Biochemist: An arginine from the phosphate-binding motif marks this site on our target, a phosphotyrosine protein phosphatase I domain-containing protein from Bacilli.

The target sequence: MRHILFVCTGNTCRSPMAAAILKNKALEGIEVKSAGIFATNGSDASEHAKQVLENNQISCSHRSQPLTGAEVDWADLILTMTGSHKSVIQQHFPQAVEKVFTLKEFSGSGAFDLDVIDPFGGSMMEYEETFRELQQLIDKVIGKINE

The starting design, a 92-residue minibinder: SDDEVMDEMIRLMKEIQRAKNEREALELLKEMFEILKREVAGDEEFQREYERLLALFDGMDEREMSFDDIFRFADRIFNILFRLQRKRRRRQ

Backbone model:
Amino acid sequence: MRHILFVCTGNTCRSPMAAAILKNKALEGIEVKSAGIFATNGSDASEHAKQVLENNQISCSHRSQPLTGAEVDWADLILTMTGSHKSVIQQHFPQAVEKVFTLKEFSGSGAFDLDVIDPFGGSMMEYEETFRELQQLIDKVIGKINE
Amino acid sequence: SDDEVMDEMIRLMKEIQRAKNEREALELLKEMFEILKREVAGDEEFQREYERLLALFDGMDEREMSFDDIFRFADRIFNILFRLQRKRRRRQ
């Protein structure tokens, strides 16, 4: 069983979408969670994120959670939305240094651009663009973890 | 130095996380905006990113901002600074 943890700031937009996308693949031997560096506990995913997932026939049953040592220890692989998220995790959770990557660097997609765009404050179109980027990146992650 | 600025930003983010209410968190967030404003001076690309973020913040009603909204702004400020400092190191 491989445990994959997606991390963003609030755990209401990017990381819930990423987690839902990978869960929807229903791969054997993979368990998926998400968390936020600065998350409250129990918040719903944003309305735009839920709508994008629904439009793509992906179910989402999400409640936000803060990133804690327990979730760090649970994870075999931690995939962050940005380079700054990775840096914060490495600083606060030194035990995670060898298992934390940005989603883009782990997928082999971004040597110079480490970040998935934050759709915060944006329209439905921006959330759809973020969703499509996450789909492409996660497809590459799946290929890499099967190697 | 760049390390001292990053340390101060991390300290402010931790204080926001421990803030008793949104008003206290907002005052800390405004300190982060001021630091970023000084740091992006002289870099046209990041100055524009700062101005866009500030415009988004100014367009929101502070009395209706949740802790989640405040954390999202703080994270965006930190990310801009992180990328600015990474750009500076590549020029060395």
């Amino acid at each position: 069983m491989r445990h994959i943890l997606f991390v963003c700031t609030g755990n209401t937009c990017r990381s819930p979408m990423a987690a839902a996308i990978l869960k929807n693949k229903a791969l054997e031997g993979i368990e998926v969670k998400s968390a936020g560096i600065f998350a409250t506990n129990g918040s719903d995913a944003s309305e735009h994120a839920k709508q994008v997932l629904e439009n793509n026939q992906i179910s989402c049953s999400h409640r936000s959670q803060p990133l804690t040592g327990a979730e760090v220890d649970w994870a075999d692989l931690i995939l962050t939305m940005t380079g700054s998220h990775k840096s914060v995790i490495q600083q606060h959770f030194p035990q995670a240094v060898e298992k934390v990557f940005t989603l883009k660097e782990f997928s082999g997609s971004g040597a110079f651009d480490l970040d998935v765009i934050d759709p915060f404050g944006g329209s439905m179109m921006e959330y759809e663009e973020t969703f499509r980027e996450l789909q492409q990146l996660i497809d590459k992650v799946i290929g890499k973890i099967n190697e | 130095s760049d390390d001292e600025v990053m340390d101060e930003m991390i300290r402010l983010m931790k204080e926001i996380q421990r803030a008793k209410n949104e008003r206290e968190a907002l005052e800390l967030l405004k300190e982060m905006f001021e630091i970023l404003k000084r740091e992006v001076a002289g870099d046209e690309e990041f100055q524009r990113e700062y101005e866009r973020l500030l415009a988004l913040f100014d367009g929101m009603d502070e009395r209706e901002m949740s802790f989640d909204d405040i954390f999202r702004f703080a994270d965006r400020i930190f990310n801009i600074l992180f990328r600015l400092q990474r750009k500076r190191r590549r020029r060395q």

How do they meet?

Structural biologist: All the structures and binding effects we discuss are computed, and none is measured. The binder lays helix 4 across the target's T9, T12, S84, H85 and F120, near that arginine, R14. Binder helix 1 rests against the target's F38.

Biochemist: The first step is M6F. Is it a predicted upgrade or downgrade for binding?

Structural biologist: Neither; a sideways move. M6, in binder helix 1, has no steady contact, and the larger ring only grazes the target's S87 and Q91. The starting design remains the parent sequence.

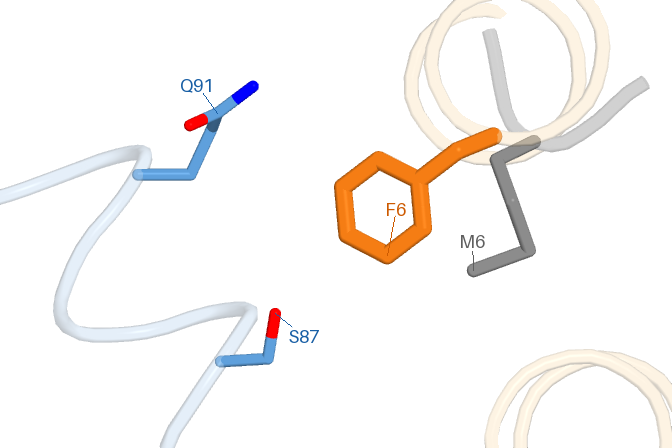
M6F near target S87 and Q91, with the old side chain in gray, the new one in orange and target residues in blue. Throughout, dashed lines are the polar contacts of just the one model drawn; only those that persist from model to model count as bonds in the text.

Biochemist: Is predicted binding preserved, improved or reduced following R72H?

Structural biologist: Improved. In helix 4, arginine hydrogen-bonds to the target's T12 and lies against its F120. Histidine keeps F120 and bonds to the target's D118 instead. Binder R86 and R90 also pick up contacts with target A111 and F112. A shorter, largely uncharged side chain may fit this spot better. R72H joins the parent sequence.

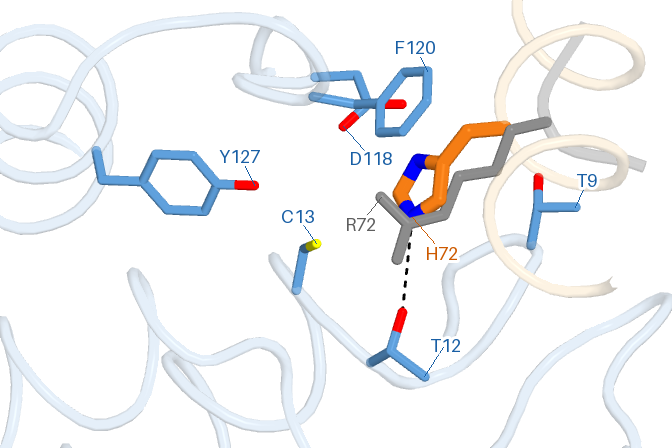
R72H with target T12, C13, D118 and F120.

Biochemist: Suppose D3Q were present. Would we expect a poorer binder?

Structural biologist: No, about as good as before. D3, at the start of helix 1, has no lasting contact, and glutamine just brushes the target's Q91. Binder R86 lets go of target A111 and L114 at no apparent cost. The edit is not kept.

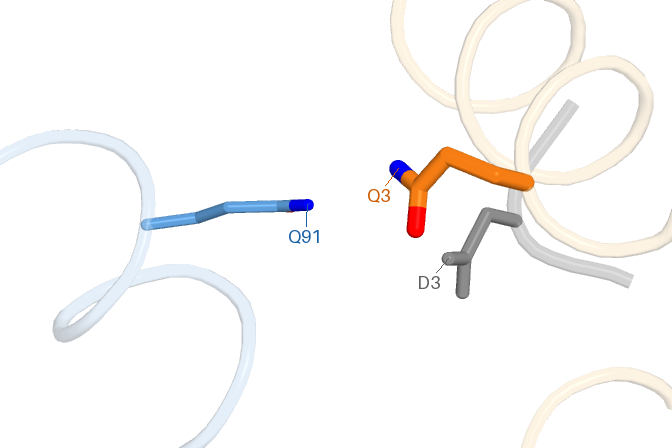
D3Q beside target Q91.

Biochemist: Does D75N+F78M bring about stronger predicted binding than the parent sequence has?

Structural biologist: No, it weakens greatly. In helix 4, D75 hydrogen-bonds to the target's T9 and H85, while F78 covers its S84 and V88. The variant cannot be placed reliably on the target, so its contacts are unknown. Losing the charge, the ring or both could be responsible.

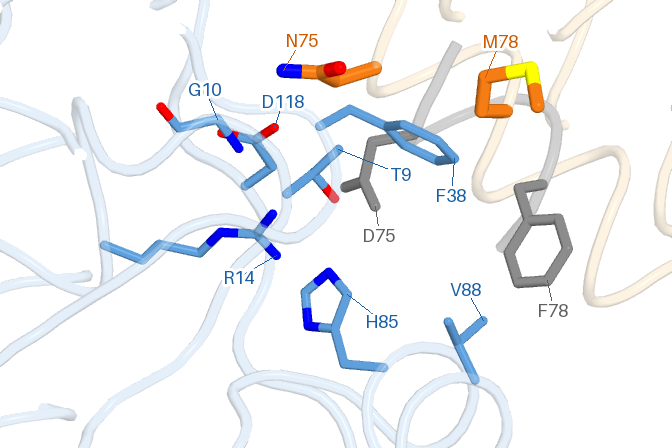
D75N+F78M with target T9, R14, H85 and V88.

Biochemist: Is F71M+F78Y an upgrade or a downgrade in the predictions?

Structural biologist: A large upgrade. In helix 4, F71 rests on the target's F38 and A39; methionine keeps F38 and reaches T9, perhaps because it can bend. Tyrosine covers target S84 and V88 just as F78 does. Binder I10 gains target F38 and binder M60 gains target F120, while R86 and R90 lose their contacts. That suggests the binder settles differently, though neither edit can take the credit alone. Both join R72H in the parent sequence.

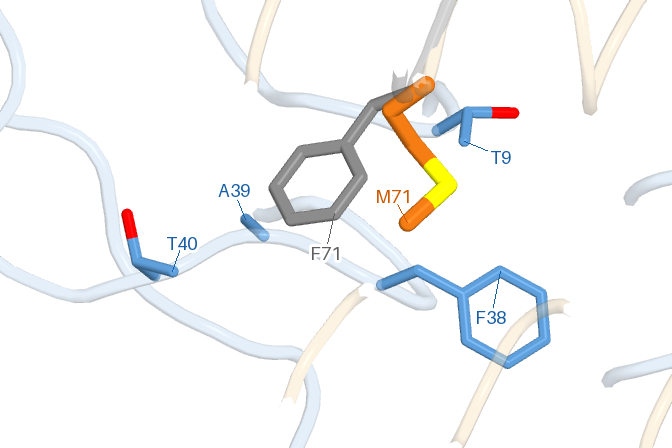
F71M with target T9, F38, A39 and T40.

Biochemist: With M13V+Q17V, is modelled binding preserved, improved or reduced?

Structural biologist: Reduced. Both helix 1 positions still touch the target's F38, but valine cannot replace the hydrogen bonds from Q17 to the backbone of target F38 and A39. Binder M71 also slips off target T9. The lost bonds are a plausible cause, as is the shorter reach at position 13. The parent sequence stays.

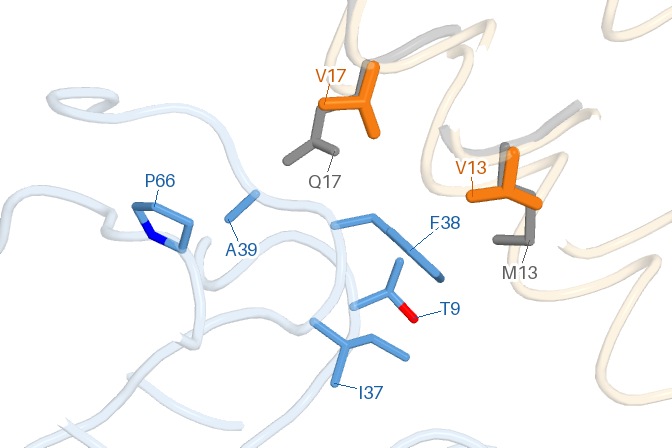
M13V+Q17V with target T9, F38 and A39.

Biochemist: Suppose we had F73Y+D75L. Would the predicted binder be poorer?

Structural biologist: Yes, far poorer. In helix 4, F73 leans on the target's F120, and tyrosine loses that contact. D75, although near the like charge of target D118, has a salt bridge with R14 and hydrogen bonds to T9 and H85. Leucine touches target T9, F38 and H85 but makes none of those bonds, and helix 1 loses several contacts. I infer that this polar pocket prefers a carboxylate, although both edits at 75 come with a companion.

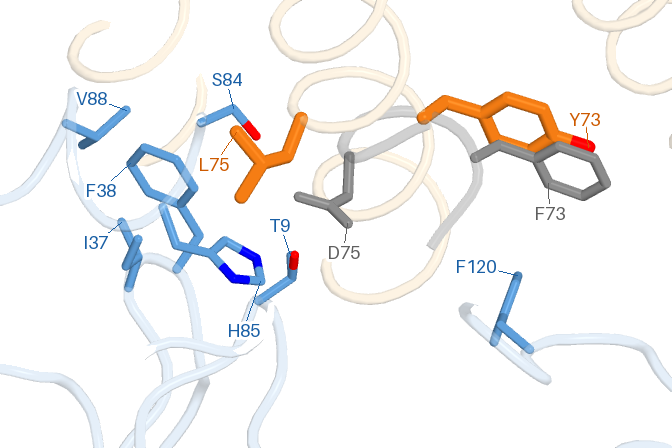
F73Y+D75L with target T9, F38, H85 and F120.

Biochemist: Does M13F+R83Y give stronger computed binding than the parent sequence?

Structural biologist: No, binding weakens, despite new contacts. F13 in helix 1 keeps the target's F38 and adds T9. In helix 4, R83 hardly reaches target D115, whereas tyrosine lies against it and forms a hydrogen bond. But binder M71 loses T9, so the new ring at 13 may be displacing it. The two effects cannot be separated.

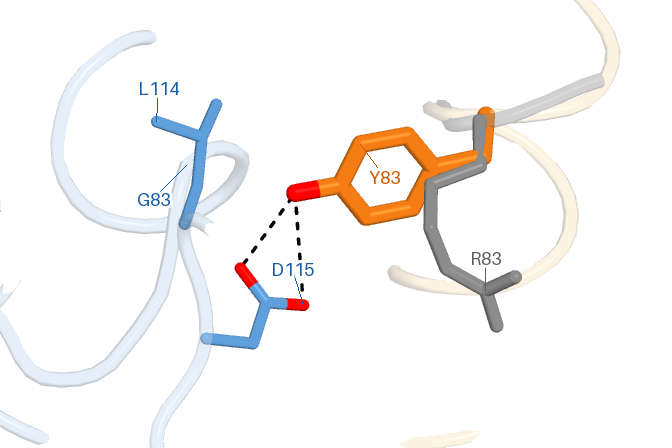
R83Y with target G83, L114 and D115.

Biochemist: What about Q17R: a predicted upgrade or downgrade?

Structural biologist: A downgrade. Arginine still lies on the target's F38 and bonds to the backbone of A39, but the bond to the F38 backbone goes. Glutamine's amide can both donate and accept hydrogen bonds, which probably suits this stretch of backbone better than a side chain that only donates.

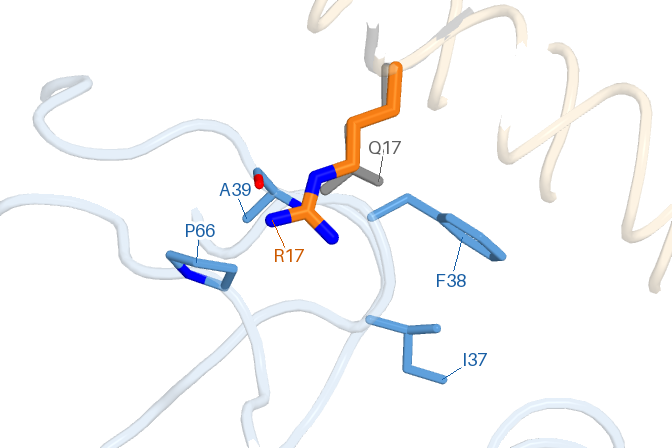
Q17R with target I37, F38 and A39.

Biochemist: Is binding expected to be preserved, improved or reduced after I10T+Q17D?

Structural biologist: Reduced. I10, in helix 1, spans the target's F38 and V88; the smaller, polar threonine leaves both and only skims H92. Aspartate touches F38 without either backbone bond. Binder R76 gains target D118, but binder M60 and D68 lose target F120 and T12. Either edit could contribute, and we keep neither.

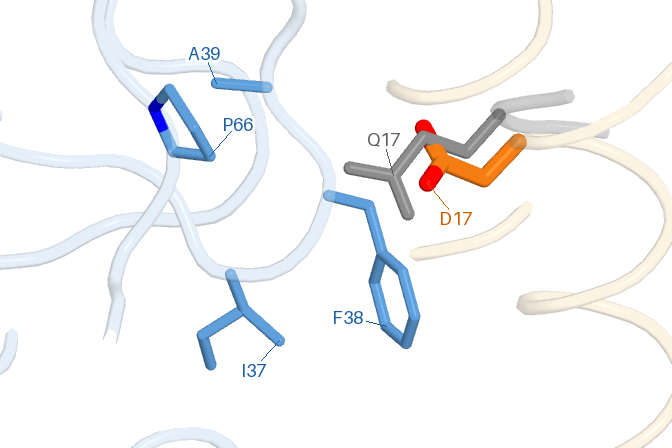
Q17D with target I37, F38 and A39.

Biochemist: Suppose H72N+R83K were present. Would the predictions show a poorer binder?

Structural biologist: No, about the same. Asparagine keeps the target's F120 but gives up histidine's contact with C13 and bond to D118. Lysine forms a salt bridge with target D115. Binder D68 switches from target T12 to S43, and binder M60 leaves F120. Gains may offset losses, or the D118 bond may be dispensable. The parent sequence is unchanged.

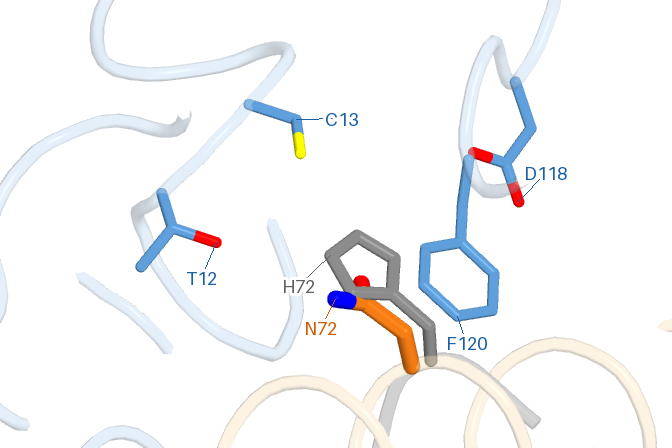
H72N with target T12, C13, D118 and F120.

Biochemist: Does F82H bring about stronger predicted binding?

Structural biologist: No, weaker. F82, in helix 4, lies across the target's G83, S84 and S87. Histidine keeps the first two and hydrogen-bonds to S87. Glycine and serine offer a shallow surface, and a broad nonpolar ring may gain more by covering it than histidine gains from a bond that water could also supply.

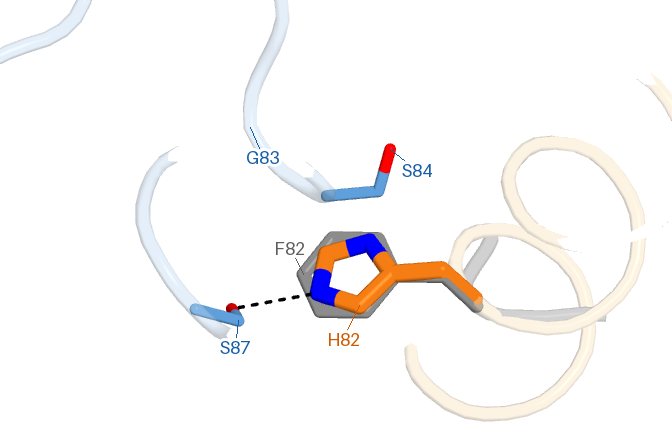
F82H with target G83, S84 and S87.

Biochemist: Is M60I+F82L modelled as an upgrade or a downgrade?

Structural biologist: A large downgrade. M60 reaches the target's F120 from a binder loop, and the shorter, branched isoleucine loses that contact. Leucine at 82 retains only target S84. Both stay hydrophobic, so reach and shape seem to matter, although I cannot divide the loss between them.

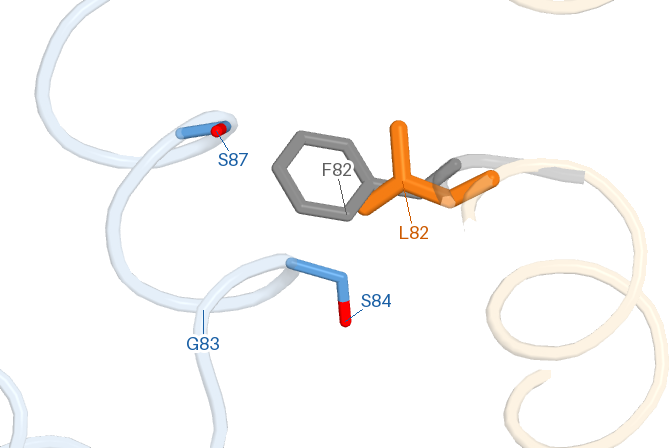
F82L with target G83, S84 and S87.

Biochemist: Following R63S+F82H, is predicted binding preserved, improved or reduced?

Structural biologist: Reduced. Binder position 63 sits in a loop, with no steady target contact as arginine or serine. H82 again touches the target's G83 and S84 and bonds to S87. Since F82H also loses on its own, it is the likely cause.

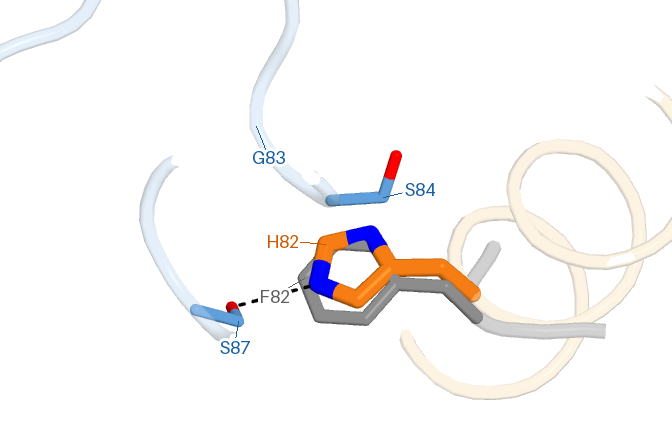
F82H, from the R63S+F82H variant, with target G83, S84 and S87.

Biochemist: Suppose we take K14E+S66T. Should we expect a poorer binder?

Structural biologist: No, about as good as before. Binder position 14, in helix 1, touches the target's F38 with either charge, suggesting that the carbon stem makes the contact. Loop position 66 stays clear of the target as serine or threonine. Neither edit is carried forward.

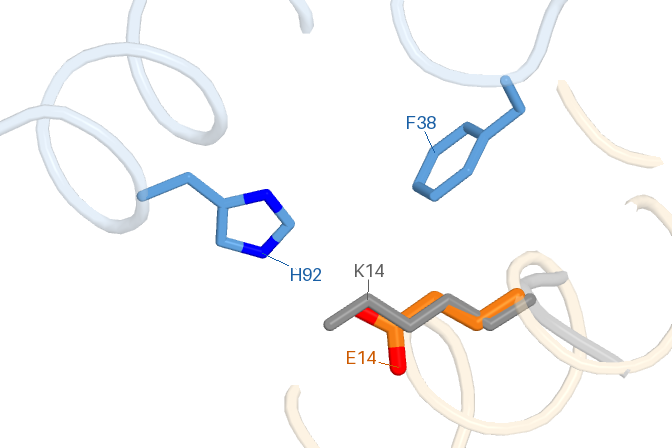
K14E with target F38 and H92.

Biochemist: Does M6F, now on the current parent sequence, strengthen computed binding?

Structural biologist: No, binding weakens. Neither methionine nor phenylalanine has a steady target contact here, so the interface offers no explanation. The same edit is neutral on the starting design, a reminder that an outcome can depend on the surrounding sequence.

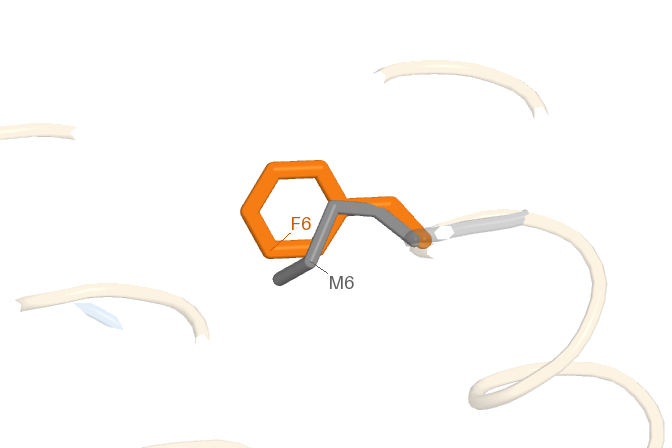
M6F, with no target residue near enough to be drawn.

Biochemist: Is F73P an upgrade or a downgrade for predicted binding?

Structural biologist: A downgrade. Proline still touches the target's F120, but with much less surface than phenylalanine. It also lacks the backbone NH that a helix uses for hydrogen bonding, so it may disturb helix 4.

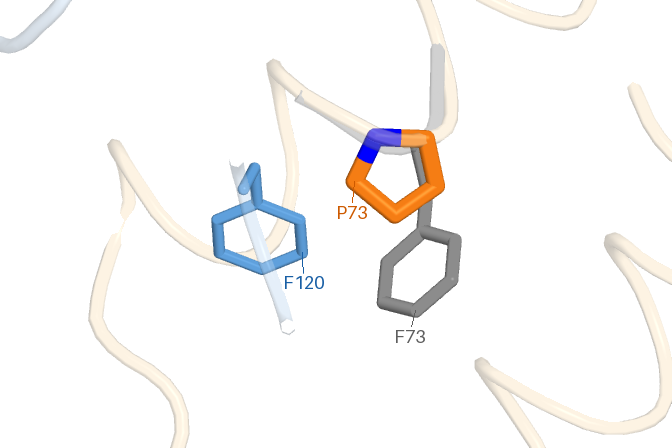
F73P beside target F120.

Biochemist: Is modelled binding preserved, improved or reduced with H72N+F82V?

Structural biologist: Greatly reduced. No trustworthy arrangement of the complex emerges. In the parent sequence, H72 engages the target's C13, D118 and F120, and F82 covers its G83, S84 and S87. H72N is tolerated alongside R83K, so I suspect the small valine, but R83K may be compensating in that variant.

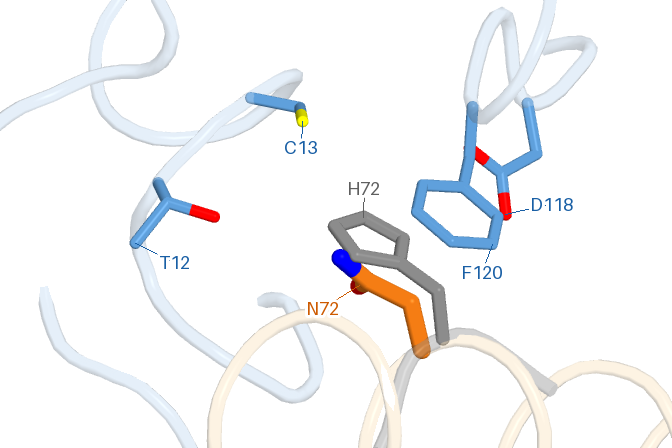
H72N, from the H72N+F82V variant, with target C13, D118 and F120.

Biochemist: Suppose N79G were present. Would that be a poorer binder in the predictions?

Structural biologist: Yes, a poorer one. From helix 4, N79 hydrogen-bonds to the target's S84 and D115. Glycine makes neither bond and scarcely meets S84. The lost bridge is the likely reason, and glycine may also loosen the helix.

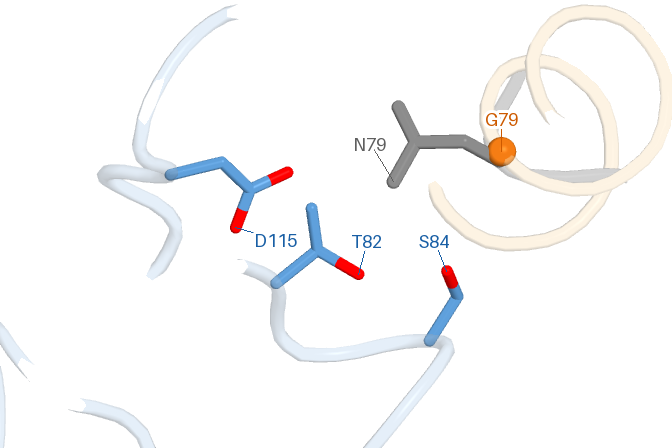
N79G with target T82, S84 and D115.

Biochemist: Which design comes out best overall?

Structural biologist: The one carrying F71M+R72H+F78Y. It is predicted to bind far better than the starting design, with a confidently modelled interface.

Its sequence: SDDEVMDEMIRLMKEIQRAKNEREALELLKEMFEILKREVAGDEEFQREYERLLALFDGMDEREMSFDDIMHFADRIYNILFRLQRKRRRRQ

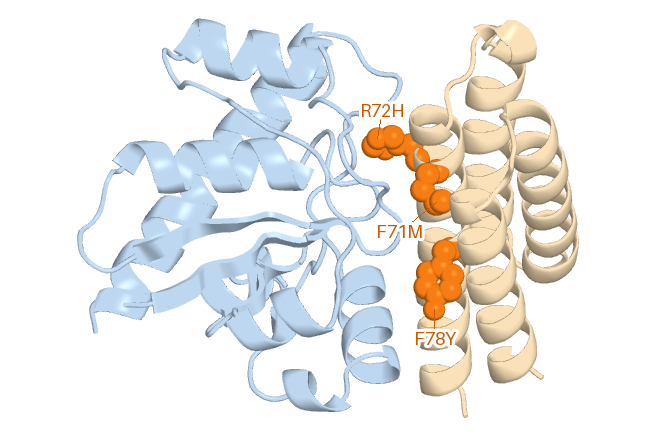
The final complex, with the target in pale blue, the binder in pale orange and side chains that differ from the start as orange spheres.

Biochemist: So what does this target want from a binder?

Structural biologist: The predictions favor a helix 4 with a polar center and hydrophobic flanks. In the center, binder D75 offers a carboxylate to target T9, R14 and H85, and N79 an amide to S84 and D115. Histidine beats arginine at 72, beside target D118 and F120. On one flank, binder Y78 and F82 spread aromatic rings over the target's patch from G83 to V88. On the other, binder M60 and F73 meet target F120.

Around the target's F38, they favor hydrophobic I10, M13 and M71, with Q17 bonding to the target backbone. Several of these preferences rest on paired edits, so they are less certain than those at 17, 72, 79 and 82.

The predictions argue against removing the charge at 75, replacing Q17, putting a smaller or more polar residue at 82, and placing proline at 73 or glycine at 79. Edits at the fringe bring no predicted gain, and a new hydrogen bond is no assurance of improvement when it costs well-fitted packing.